Engineer: The target is a DUF5659 domain-containing protein from Desulfuromonadia: MKTFETESIDLAAFLTAAGNPPTVYLKPNASRALFEFTETEELREAIVSYERGAALPAKKLLTTRSALYREASRVVREGGGR

The starting nanobody is: EVQLVESGGGLVQAGGSLRLFCAASGFTVSDYTMAWLRQAPGKRREWVALIFTSDVPVYAKSVKDRFTISRDNAKNTVSLQMNSLKPEDTAIYFCAKEYSERGKQGWSWGQGTQVTVSS

Analyst: All structures and binding outcomes here are computed predictions, with no measurements behind them.

Engineer: Is the F52L variant a stronger or weaker binder than the starting design?

Analyst: Weaker, by prediction. In the binder's CDR2, F52 rests against target T16, P22, A67, L68 and E71. With leucine, no reliable pose emerges, perhaps because it fills less of this broad patch than a ring does. The start remains the current lead.

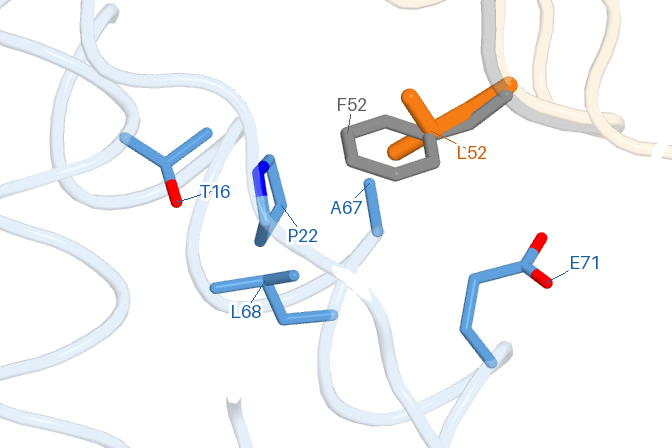
F52L is laid onto the earlier pose, with the old side chain gray, the new one orange, and target T16, P22, A67, L68 and E71 blue. Only one of the repeated predictions is pictured each time, with dashes for its possible hydrogen bonds; the discussion ignores those that don't recur across predictions.

Engineer: Does V58T impair binding?

Analyst: Yes, predicted binding suffers badly. CDR2's V58 touches target T16, and the variant cannot be placed with confidence. Threonine is about valine's size but swaps a methyl for a hydroxyl, so this spot probably prefers a nonpolar group.

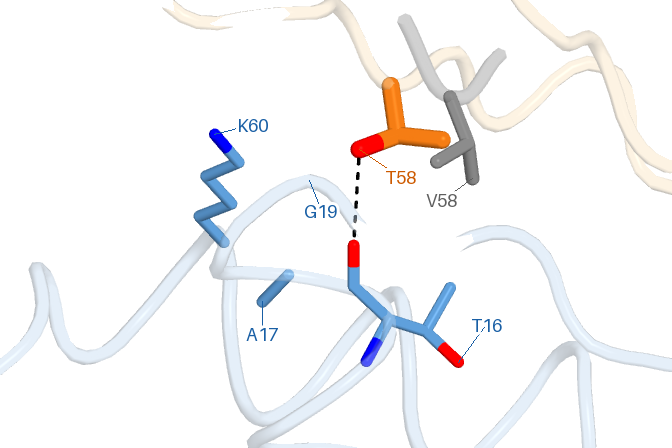
V58T is shown with target T16, A17, G19 and K60.

Engineer: Is a variant with F52M, Q105L and W107Y worse at binding than the current lead?

Analyst: Yes, far worse in the prediction. Besides removing the F52 ring, it alters CDR3, where Q105 lies against target T23 and Y25, and W107 grazes T23. The resulting pose is uncertain, and no single mutation can take the blame.

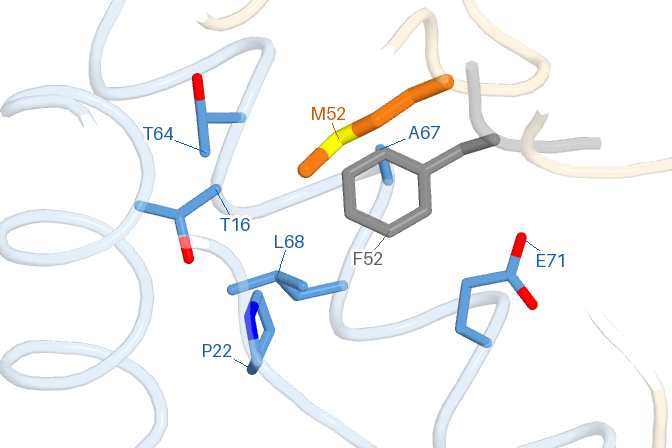
F52M is shown with target T16, P22, A67, L68 and E71.

Engineer: True or false: the R102M variant and the current lead bind about equally?

Analyst: False; it is predicted to bind far worse. CDR3's R102 leans on target L26 and hydrogen-bonds to the backbone of G79. Methionine cannot donate that bond, which may be why no dependable pose remains.

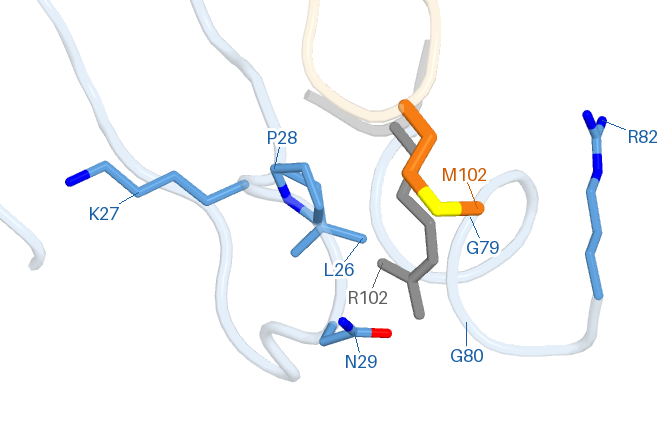
R102M is shown with target L26, P28, G79 and R82.

Engineer: Is T53I enhancing, neutral or detrimental for affinity?

Analyst: Strongly detrimental, as modelled. CDR2's T53 hydrogen-bonds to target E71 through both backbone and side chain. Isoleucine removes the hydroxyl and adds bulk beside that acid, plausibly explaining why the variant has no clear placement.

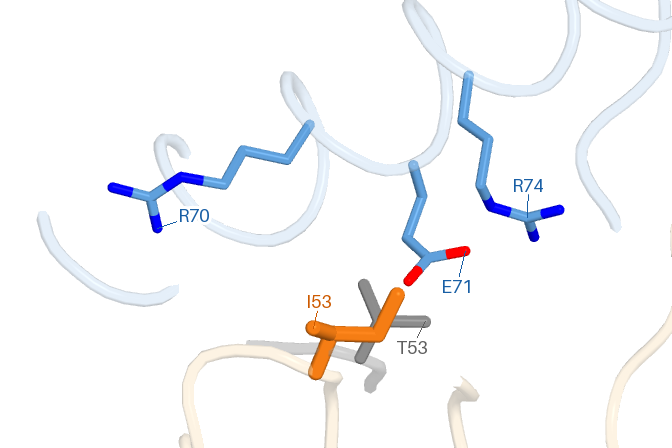
T53I is shown with target R70, E71 and R74.

Engineer: Do S54E, Y59G and S100Y together make a stronger or weaker binder?

Analyst: Neither; predicted binding is about on par. In CDR2, E54 adds a salt bridge to serine's contact with target R70, while position 59 still only brushes G19. In CDR3, Y100 trades serine's bond to the target V24 backbone for one to E71 and packing against R74 and V75.

The pose shifts: binder R44, K104 and Q105 gain contacts, while F52 leaves target P22 and T53 loses its bonds to E71. Gains and losses may cancel, and the current lead stays.

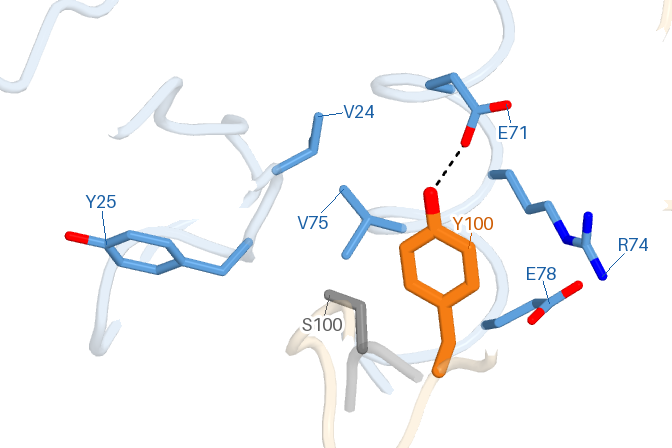
S100Y is shown with target V24, E71, R74 and V75.

Engineer: Does combining L50I, Y59V and S100T impair binding?

Analyst: Yes, severely, the prediction says. CDR2's L50 skims target P21 and P22, Y59 skims target G19, and S100 bonds to the target V24 backbone. Threonine retains a hydroxyl, yet no trustworthy pose results. These contacts don't explain so large a loss.

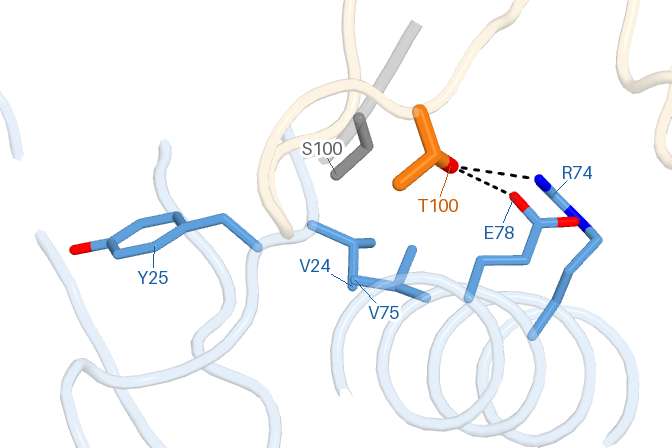
S100T is shown with target V24, Y25, R74, V75 and E78.

Engineer: Is the F52Y variant worse at binding than the current lead?

Analyst: Yes, it is predicted to be far worse. The ring survives, but the pose becomes uncertain. In this design, the added hydroxyl may fit poorly among target T16, P22, A67 and L68. The start is still the current lead.

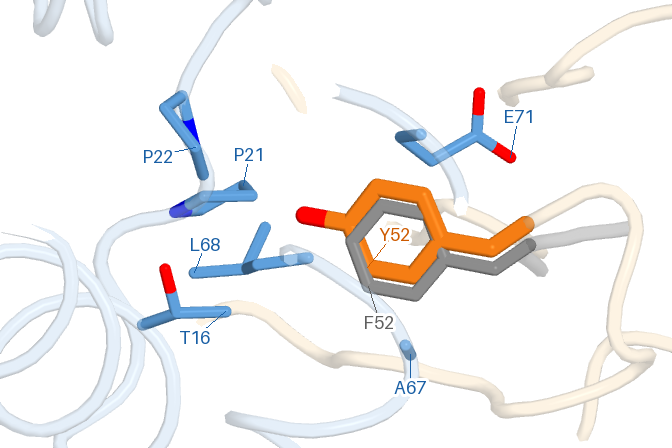
F52Y is shown with target T16, P22, A67, L68 and E71.

Engineer: Suppose I claim that K104R leaves binding about equal. True or false?

Analyst: False; predicted binding is far better. CDR3's K104 has no lasting contact, whereas R104 lies against target Y25 and forms a salt bridge with E36. Arginine's flat, charged end seems suited to an aromatic ring beside an acid.

The pose moves, so binder S100 bonds to target E78 and binder Q105 to the V24 backbone. Binder F52 leaves target P22, and T53 releases target E71. This variant becomes the current lead.

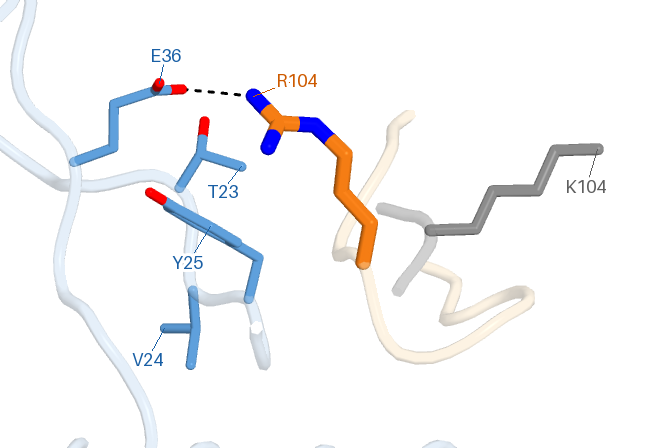
K104R is shown with target T23, V24, Y25 and E36, the earlier binder laid onto the variant's pose.

Engineer: How would you classify P57E: enhancing, neutral or detrimental?

Analyst: Enhancing, by prediction. CDR2's P57 makes no consistent contact, and glutamate only just reaches target K60. Charge attraction or a freer backbone might help, though so light a touch settles little. P57E joins K104R in the current lead.

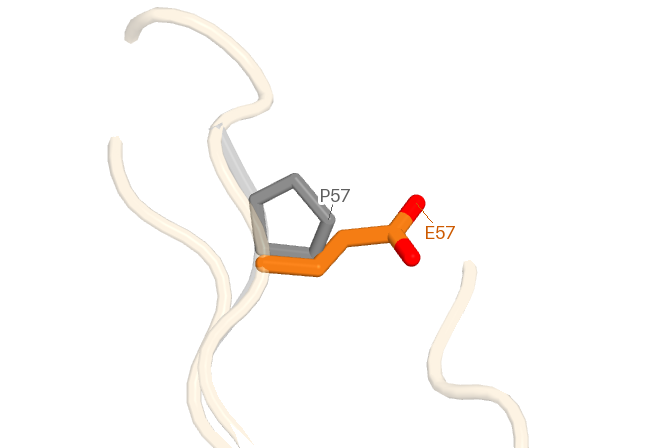
P57E is shown with no target residue near enough to draw.

Engineer: Is the E98R variant stronger or weaker than the current lead?

Analyst: Much weaker, as computed. CDR3's E98 sits near the like charge of target E71 but forms a salt bridge with R74. Arginine instead bonds to the target P22 backbone. In this setting, that apparently fails to repay the lost bridge.

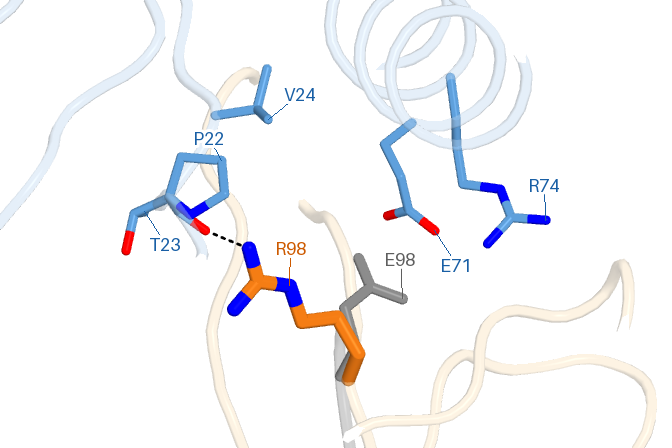
E98R is shown with target P22, E71 and R74.

Engineer: Does combining F52Y, E98R and G106R impair binding?

Analyst: No, it improves predicted binding. Y52 keeps the ring's contacts with target T16, A67, L68 and E71. R98 again exchanges the bridge for the bond to target P22, and CDR3 position 106 has no stable contact before or after. Binder D31 and Y32 now engage target R74, and binder W47 meets G19.

F52Y and E98R each hurt alone, F52Y in an earlier design, so their effects appear to depend on context. This step isolates no cause, and all three mutations enter the current lead.

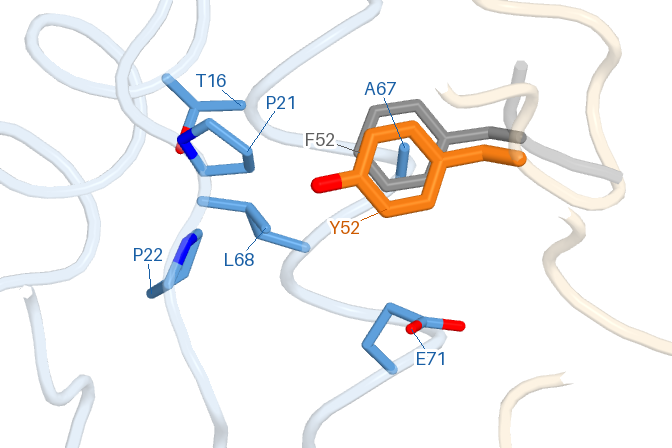
F52Y is shown with target T16, P21, A67, L68 and E71.

Engineer: Is a variant with D31S, V58I and R102K worse at binding?

Analyst: No, the predictions are comparable. CDR1 position 31 bonds to target R74 through its backbone, which serine preserves. I58 adds target P21 to valine's contacts with T16 and G19, while binder Y52 loses L68. Position 102 now lacks a steady partner with either residue. The current lead is unchanged.

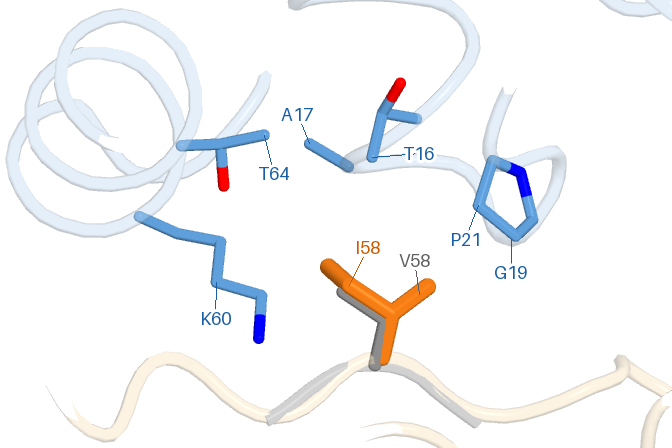
V58I is shown with target T16, G19 and P21.

Engineer: True or false: the Q105L variant and the current lead bind about equally?

Analyst: False; it is expected to bind worse. Q105's side chain hydrogen-bonds to target E71 and the V24 backbone. Leucine loses those bonds, though it keeps the main-chain pairing with V24, adds a backbone bond to target T23 and packs against V24, E71 and V75.

Elsewhere, binder R98 gains a bridge to target E71, V58 reaches target P21, and R104 leaves target T23. The gains seemingly don't replace the amide, so Q105 stays.

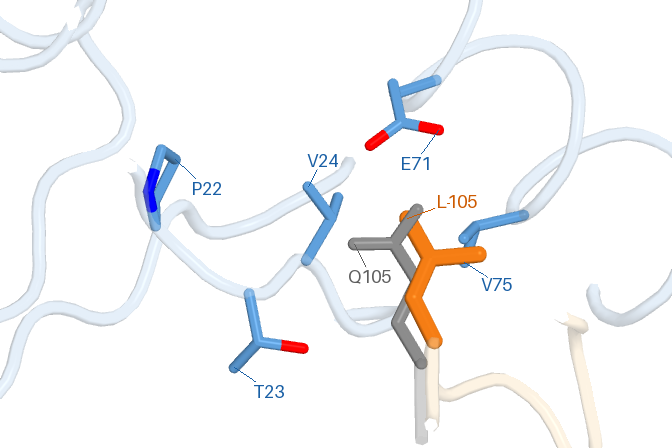
Q105L is shown with target T23, V24, E71 and V75.

Engineer: Is R98S enhancing, neutral or detrimental?

Analyst: Detrimental to modelled affinity. Serine gives up the bond to target P22 and scarcely reaches E71, while binder Q105 loses touch with target V75. Serine is probably too short for the contacts that either arginine or glutamate makes here.

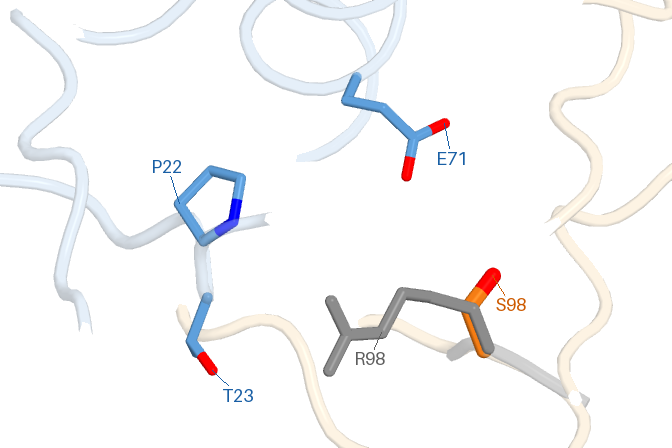
R98S is shown with target P22, T23 and E71.

Engineer: Does T33R give a stronger or weaker binder?

Analyst: A far weaker one, by prediction. CDR1's T33 hydrogen-bonds to target E71. Arginine offers a complementary charge, but no convincing pose appears, possibly because there is too little room for it.

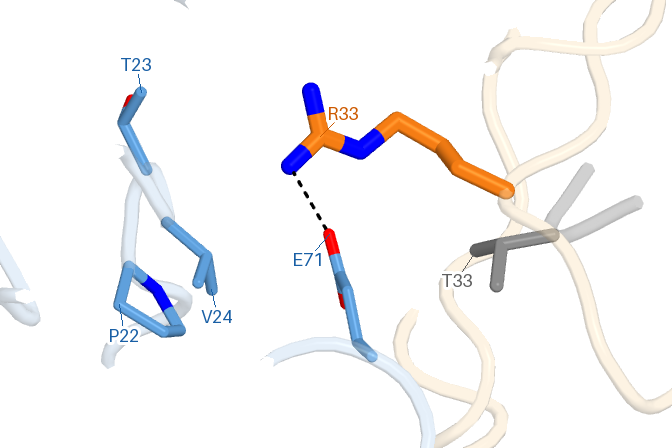
T33R is shown with target P22, T23, V24 and E71.

Engineer: Which design comes out best overall?

Analyst: The one from step 12, carrying F52Y, P57E, E98R, K104R and G106R. Its modelled interface is confident, and it is predicted to bind far better than the start.

Its sequence is: EVQLVESGGGLVQAGGSLRLFCAASGFTVSDYTMAWLRQAPGKRREWVALIYTSDVEVYAKSVKDRFTISRDNAKNTVSLQMNSLKPEDTAIYFCAKRYSERGRQRWSWGQGTQVTVSS

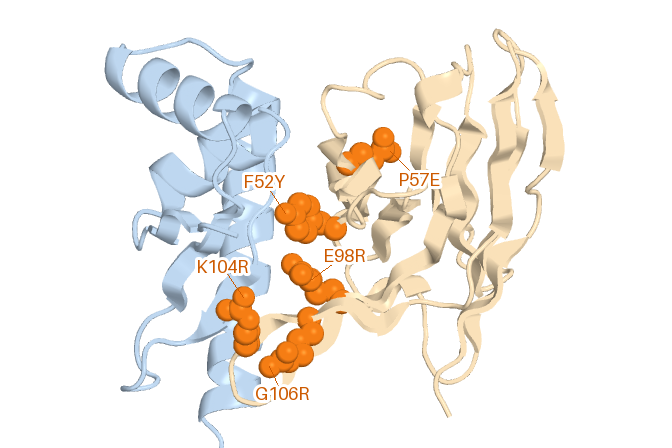
The final complex has the target pale blue, the binder pale orange and the side chains that differ from the start as orange spheres.

Engineer: What does this target want from a binder?

Analyst: The predictions favor a CDR3 whose backbone pairs with the target strand at V24 and L26. Arginine at binder 104 reaches target Y25 and E36, glutamine at 105 bonds to target V24 and E71, and serine at 100 bonds to target E78. Against the target's helices, they favor an aromatic ring at binder 52, a nonpolar residue at 58, a small hydrogen-bonding one at 33 and glutamate over proline at 57.

They disfavor leucine at 52 or 105, threonine at 58, arginine at 33 and serine at 98, as well as isoleucine at 53 or methionine at 102 in the starting pose. Y52 and R98 are favored only as tried together with R106, so neither should be assumed to help alone.